The target was the leucine-rich repeat-containing N-terminal plant-type domain-containing protein of Crotalaria pallida.

Target sequence: MGLFLFLQWLLFFAAHLANALNPSIPNDALSLFTFKRFVSSDPLNLLSEWSEKASENLCSWHGVTCGGAGILSSRVTALNVTGLGGGELAPSVGDLSELRVLSIPGNMFSGEIPASLGKLRRLKVLELQGDNILGRVPNEMGYLQPLSFVNLSCNALSGSIPSELYAFTLGHE

Starting minibinder sequence: MEEERLIIILGNVDYKGFKDIVDEIFEKLDVIEKEVEGNKAKLKMKNGTFALIEHDPENKILTITFIRRKKKQ

Folding the sequences together gives this model.
Amino acid sequence: MGLFLFLQWLLFFAAHLANALNPSIPNDALSLFTFKRFVSSDPLNLLSEWSEKASENLCSWHGVTCGGAGILSSRVTALNVTGLGGGELAPSVGDLSELRVLSIPGNMFSGEIPASLGKLRRLKVLELQGDNILGRVPNEMGYLQPLSFVNLSCNALSGSIPSELYAFTLGHE
Amino acid sequence: MEEERLIIILGNVDYKGFKDIVDEIFEKLDVIEKEVEGNKAKLKMKNGTFALIEHDPENKILTITFIRRKKKQ
């Protein structure tokens, strides 16, 4: 269990380095592949369509919504997935720079909320309820200016006050 | 006049957790008015922002709603 997730973190860093060495455009498909690699069980086979060979069909993948018009039509604007069997929330979700909705409740995700979620400058809705998330809310979430709804209920976050969320309310912009 | 809201829902919050969150907001923000009745609180800040904090003790759910005037279009 610990070795599996450690290896996934190593693979994430290796993929991140590869993208940094050859960056030309945002690669939402790669970010979602990394999300899939951090899933330890998919008993309902919900992510079977998520493949490198089918990346041109990204906007048709289960749970993936792309923008409706213009430059956003090829960019992921919402991710809605429920019913996975565990893993951790991959930090690559923070690379989905046009994401407005991240709704991934009820997937048995463990570990902490990755600090990379603070990179989602357009995020309005974050739903993580009914997972096994532990630890603290990262202070980087105070950078989410358009955030209007956060549901963290039914996790292992025991009564802790995520002080970084209050920093958002102090009018950072 | 347009309003901007942030709604935060937390789970596994008992009455002590509710009180601790109210106290943290009071300490960190410039609160000028504080009303606490049972499992509900309303805090008004100097800059016109206010917080509505509602605790459901049966389900241990805490809902925090921050409301402020919209500053950007």
């Amino acid at each position: 269990m610990g070795l599996f997730l450690f290896l996934q973190w190593l693979l994430f860093f290796a993929a991140h380095l590869a993208n940094a060495l050859n960056p030309s455009i945002p690669n939402d498909a790669l970010s979602l592949f990394t999300f899939k690699r951090f899933v330890s069980s998919d008993p309902l086979n919900l992510l079977s369509e998520w493949s490198e060979k089918a990346s041109e069909n990204l906007c048709s993948w289960h749970g993936v919504t792309c923008g409706g018009a213009g430059i956003l039509s090829s960019r992921v604007t919402a991710l809605n997935v429920t019913g996975l069997g565990g893993g951790e929330l991959a930090p690559s979700v923070g690379d989905l720079s046009e994401l407005r909705v991240l709704s991934i409740p009820g997937n048995m995700f463990s570990g902490e909320i990755p600090a990379s979620l603070g990179k989602l400058r357009r995020l309005k809705v974050l739903e993580l309820q009914g997972d096994n998330i532990l630890g603290r809310v990262p202070n980087e979430m105070g950078y989410l200016q358009p955030l209007s709804f956060v549901n963290l209920s039914c996790n292992a976050l025991s009564g802790s006050i995520p002080s970084e969320l209050y920093a958002f309310t102090l009018g950072h912009e | 006049m347009e309003e901007e809201r942030l709604i935060i829902i937390l789970g596994n919050v008992d009455y002590k957790g509710f009180k601790d969150i109210v106290d943290e907001i009071f300490e960190k923000l410039d609160v000028i008015e504080k009303e606490v009745e049972g499992n509900k609180a309303k805090l008004k800040m100097k800059n016109g922002t206010f917080a509505l904090i509602e605790h459901d003790p049966e389900n241990k759910i805490l809902t925090i709603t921050f409301i402020r005037r919209k500053k950007k279009q």

All structures and effects described here were computed, and none was measured.

The binder mutant Leu6→Ala/Phe66→Leu ranked lower than its parent, the starting design. Leu6, on the binder's first strand, had packed against target Leu147, Ser148 and Phe168, and Phe66, on the fifth, against target Tyr166 and Thr169. The mutant could not be placed reliably on the target. Both mutations removed nonpolar surface, so either could have been responsible.

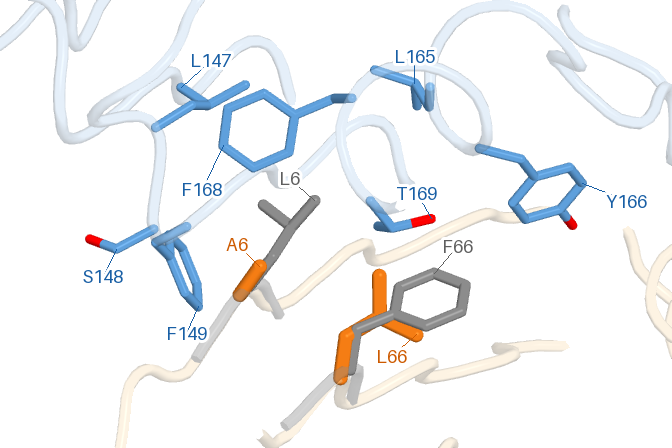
Leu6→Ala and Phe66→Leu overlaid on the parent's pose, with old side chains in gray, new ones in orange and target residues, including Leu147, Tyr166 and Phe168, in blue. In every panel, a dashed line is a polar contact in that particular model; the text goes by what most predictions agree on, which may be fewer bonds.

Gly11→Tyr with Arg68→Ser was predicted to destabilize the complex severely. In the parent, Gly11 on the first strand grazed target Ser153 and Cys154, and Arg68 on the fifth grazed target Phe168 and Gly171. No dependable binding mode emerged, possibly because a large ring did not fit where glycine had been.

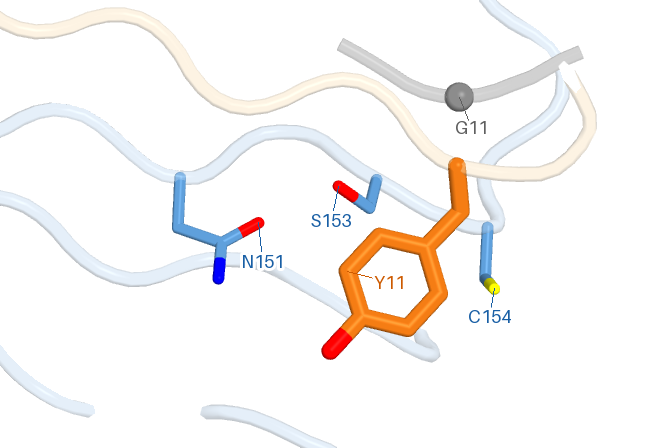
Gly11→Tyr beside target Asn151, Ser153 and Cys154.

Ile8→Val with Lys28→Thr ranked about level with the parent and was not kept. Valine preserved the first strand's contact with target Leu165, while position 28, on the first helix, exchanged a marginal contact with target Ser163 for packing on Tyr166. Binder Leu10 shifted from target Leu152 to Pro162, among other rearrangements that may have balanced out.

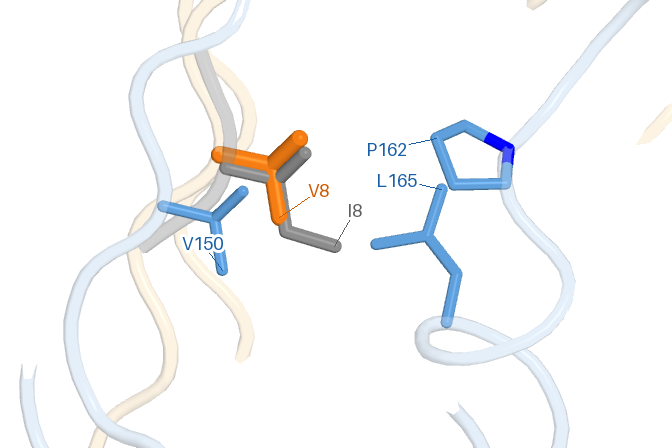
Ile8→Val with target Val150, Pro162 and Leu165.

Lys72→Pro was computed to be roughly neutral and was set aside. Neither residue, in the binder's C-terminal tail, made a persistent contact with the target.

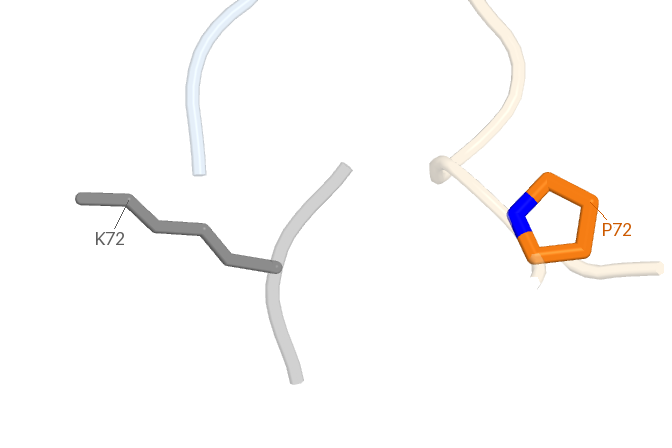
Lys72→Pro, with the parent overlaid on the mutant's pose and no target residue near enough to show.

Gly11→Leu alone ranked far lower. The light contact with target Ser153 and Cys154 gave way to an uncertain placement of the whole binder. Together with the tyrosine mutant, this suggested that position 11 had little room for a side chain, or needed a backbone shape that glycine adopts most easily.

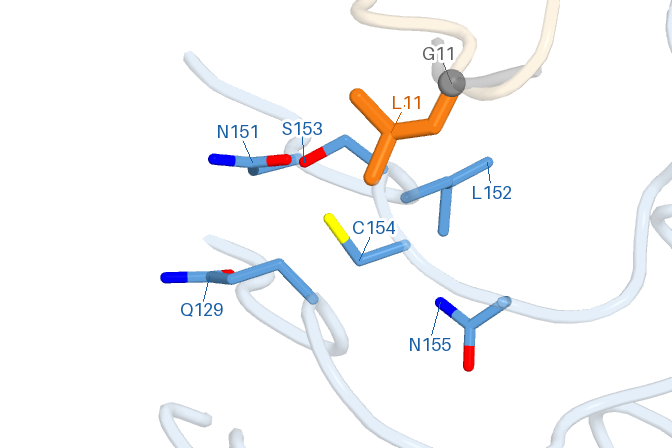
Gly11→Leu overlaid on the parent's pose, near target Asn151, Ser153 and Cys154.

The mutant Ile8→Val/Ile21→Asp underperformed in silico. Val8 lost the packing on target Leu165 and only brushed Val150, while Asp21, on the first helix, gave up the contact with target Ile161. Since Val8 had been tolerated earlier, the likelier cause was the charge introduced at a hydrophobic contact.

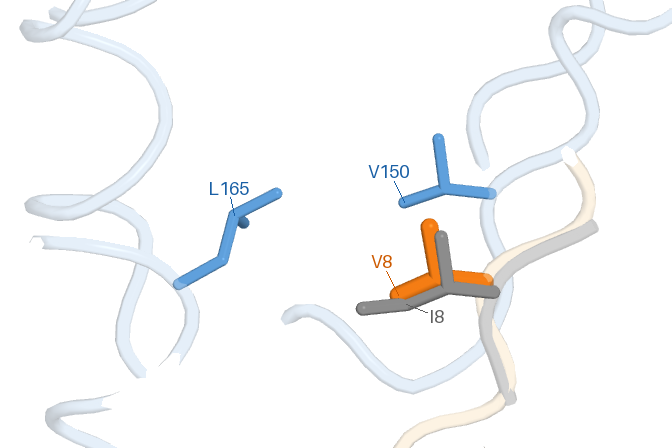
Ile8→Val with target Val150 and Leu165.

Leu6→Ala with Glu24→Leu was computed to be highly unfavorable. Leu6 had rested on target Leu147, Ser148 and Phe168, and the helical Glu24 on target Tyr166, but the mutant had no reliable pose. Both Ala6 mutants had now lost a defined pose, hinting that leucine's bulk mattered, although the mutation was never tested alone.

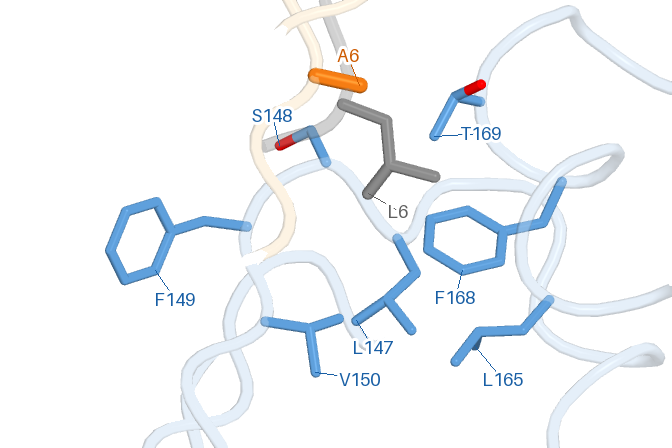
Leu6→Ala among target residues including Leu147, Ser148 and Phe168.

Ile7→Val with Asp20→Asn left the ranking essentially unchanged, and the parent was retained. Val7 kept the backbone hydrogen bonds to target Ser148 and Val150 and the packing on Phe149, as might be expected of another β-branched residue suited to strand pairing. Position 20, on the first helix, had no lasting target contact in either form.

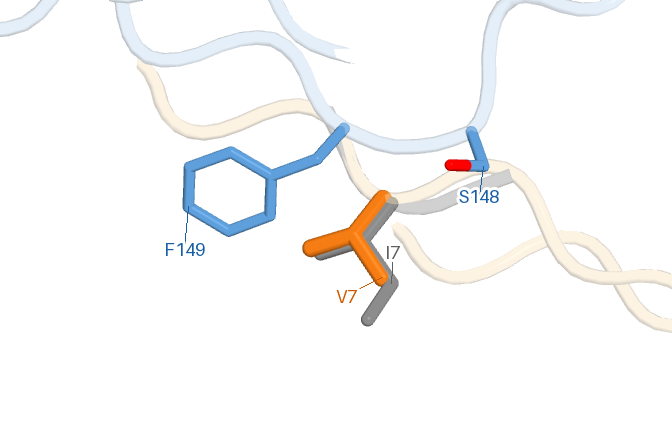
Ile7→Val beside target Ser148 and Phe149.

Combining Ile8→Lys and Ile21→Met was predicted to destabilize the complex greatly. The isoleucines had contacted target Leu165 and Ile161, respectively, and without them the binder could not be positioned with confidence. Burying a charged lysine against nonpolar residues was a plausible cause, though methionine may have contributed.

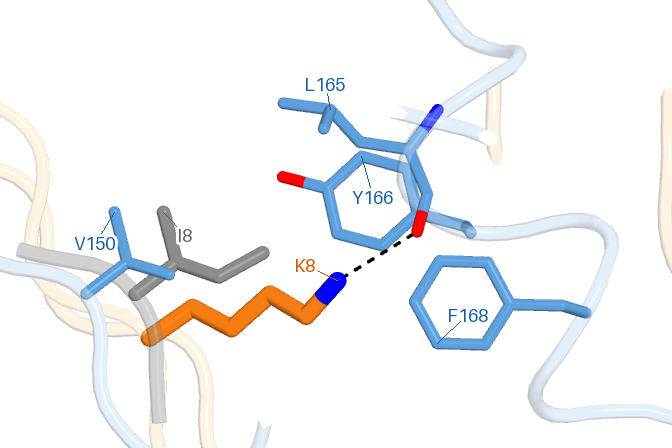
Ile8→Lys with target Val150, Leu165, Tyr166 and Phe168.

Lys19→Leu with Glu24→Asp outperformed the starting design in silico, and this mutant became the parent. Both positions lay on the first helix. Whereas Glu24 had packed against target Tyr166, the shorter aspartate formed a hydrogen bond with it. That bond may explain the gain, but an indirect effect of Leu19, which like the lysine had no stable target contact, could not be excluded.

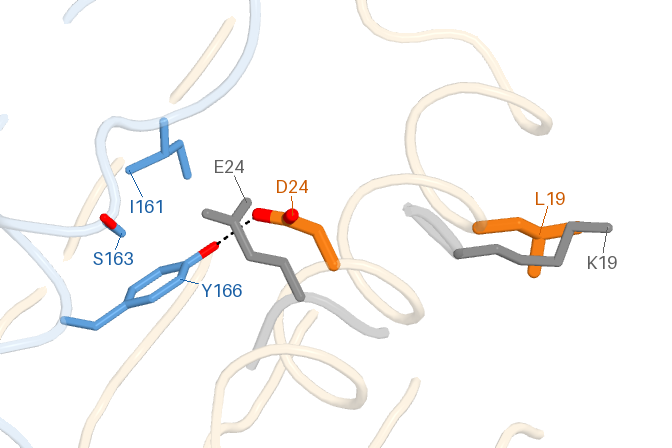
Glu24→Asp and Lys19→Leu with target Ile161, Ser163 and Tyr166.

Against this new parent, Ile25→Gln with Thr49→Ile ranked lower. On the first helix, position 25 left target Tyr166 to pack on Ile161 and hydrogen-bond to its backbone. On the fourth strand, position 49 moved from target Thr169 to Leu170. Binder Asp24 and Lys28 also lost their hold on target Tyr166, which may have cost more than the new contacts returned.

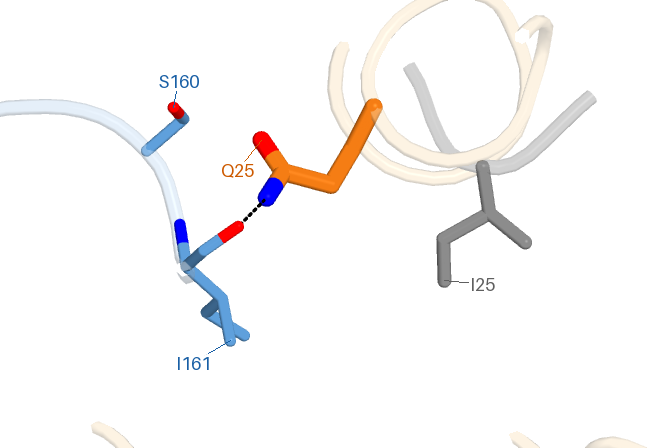
Ile25→Gln near target Ser160 and Ile161, with the parent overlaid on the mutant's pose.

The single mutation Val13→Lys was computed to be favorable and was carried forward. Valine at this loop position had not engaged the target consistently, whereas lysine just reached target Gly159. A long side chain ending in an amine can reach exposed backbone carbonyls, but so faint a contact offered only a partial explanation.

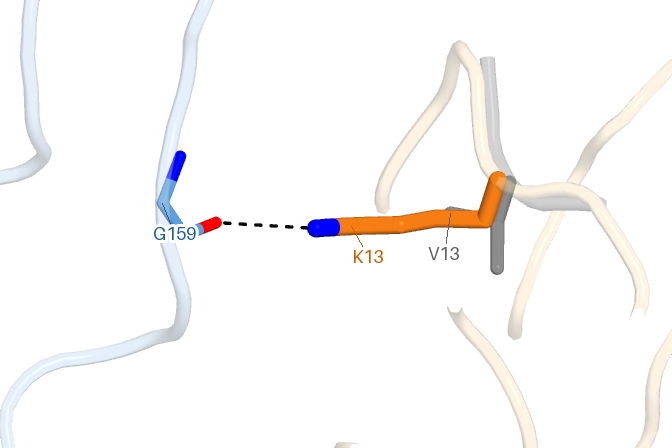
Val13→Lys and target Gly159.

Leu6→Tyr with Ile9→Leu underperformed the Lys13 parent by a wide margin in silico. Tyr6 kept leucine's partners and added target Val150 and Thr169. Further along the strand, Leu9 retained the packing on target Phe149 and Asn151 and the backbone hydrogen bonds to Val150 and Leu152. Binder Arg68 replaced Asn47 in bonding to the backbone of target Thr169. These contacts did not account for so large a drop.

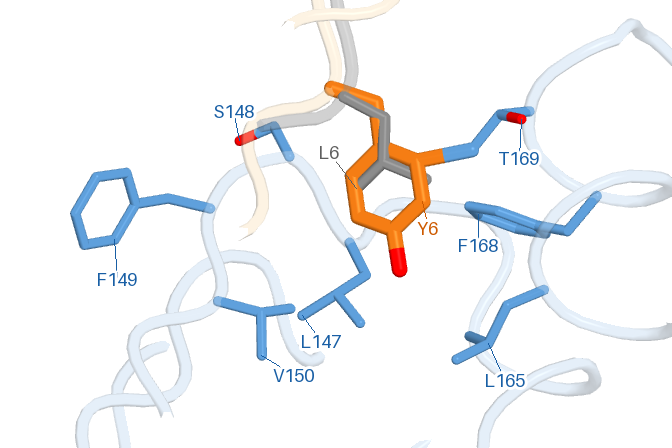
Leu6→Tyr among target residues including Leu147, Val150, Phe168 and Thr169.

Thr49→Ala with Ile64→Tyr ranked higher and became the parent. Ala49 still packed on target Thr169, while Tyr64, on the fifth strand, packed against target Ile161, which isoleucine had only skimmed. Binder Ile8 gained contacts with target Val150 and Leu165, and binder Leu10 with target Ser160, although binder Glu4 and Leu29 lost contacts. Better coverage of the hydrophobic surface was a possible reason, but the two mutations were not separated.

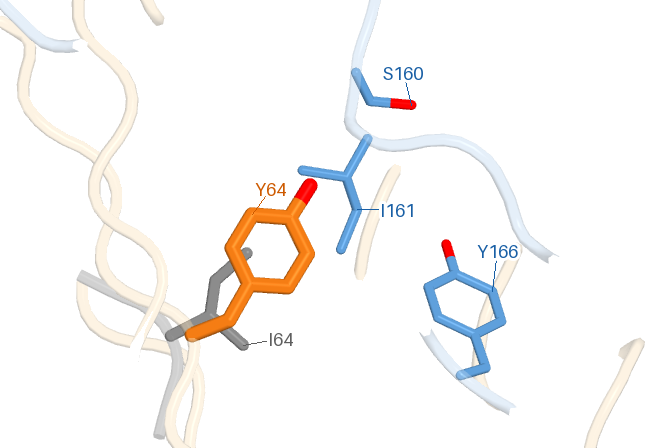
Ile64→Tyr with target Ser160, Ile161 and Tyr166.

Leu29→Arg with Ala49→Val was predicted to destabilize the complex and was discarded. Loop residue 29 left target Tyr166 to hydrogen-bond with Thr169 and pack on Thr169 and Leu170, while Val49 stayed against target Thr169. The binder's tail gained hydrogen bonds to target His172, but Ile8 lost target Ile161, and Leu10 and Ile21 lost target Ser160. New polar contacts at the edge apparently did not make up for lost central packing.

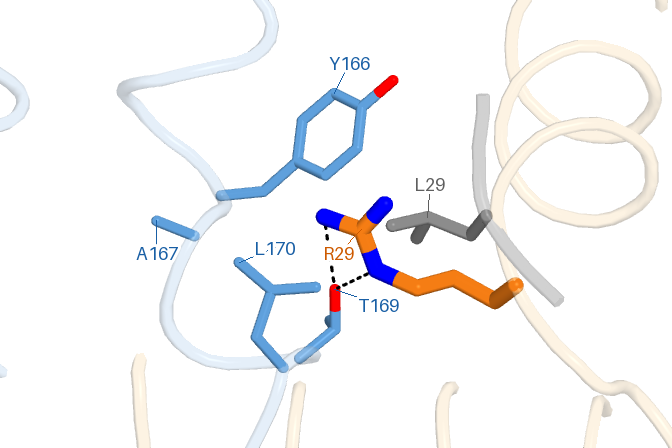
Leu29→Arg with target Tyr166, Ala167, Thr169 and Leu170.

The best design carried Val13→Lys, Lys19→Leu, Glu24→Asp, Thr49→Ala and Ile64→Tyr. It ranked far higher than the starting design, and its interface was predicted with confidence.

Final sequence: MEEERLIIILGNKDYKGFLDIVDDIFEKLDVIEKEVEGNKAKLKMKNGAFALIEHDPENKILTYTFIRRKKKQ

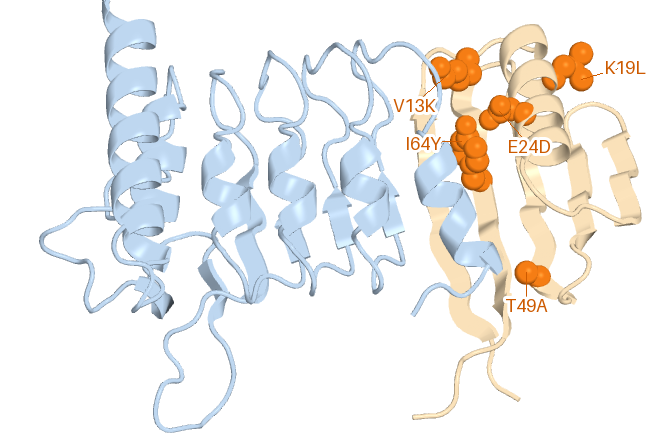
The final complex, with the target in pale blue, the binder in pale orange and the mutated side chains as orange spheres.

Overall, the predictions favored a binder whose first strand paired with the backbone of target Ser148, Val150 and Leu152 through positions 7 and 9. They favored aliphatic side chains along that strand: Leu6 against target Leu147 and Phe168, isoleucine or valine at 7 and Ile9 against target Phe149, and Ile8 and Leu10 toward target Ile161, followed by glycine at 11. Target Tyr166 was surrounded by binder Ile25, Lys28, Leu29 and Phe66, with a hydrogen bond from Asp24. The best design also set nonpolar Ile21 against target Ser160, aromatic Tyr64 against target Ile161 and small Ala49 against target Thr169. Its polar Lys13, Asn47 and Arg68 bonded to the target backbone at Gly159, Thr169 and Phe168, respectively.

The clearest feature to avoid was a bulky residue at binder position 11. Less certainly, because the mutations came in pairs, the predictions disfavored alanine or tyrosine at 6, charge at 8 or 21, larger branched aliphatic residues at 49, and polar replacements at 25 or 29 that gave up packing on target Tyr166.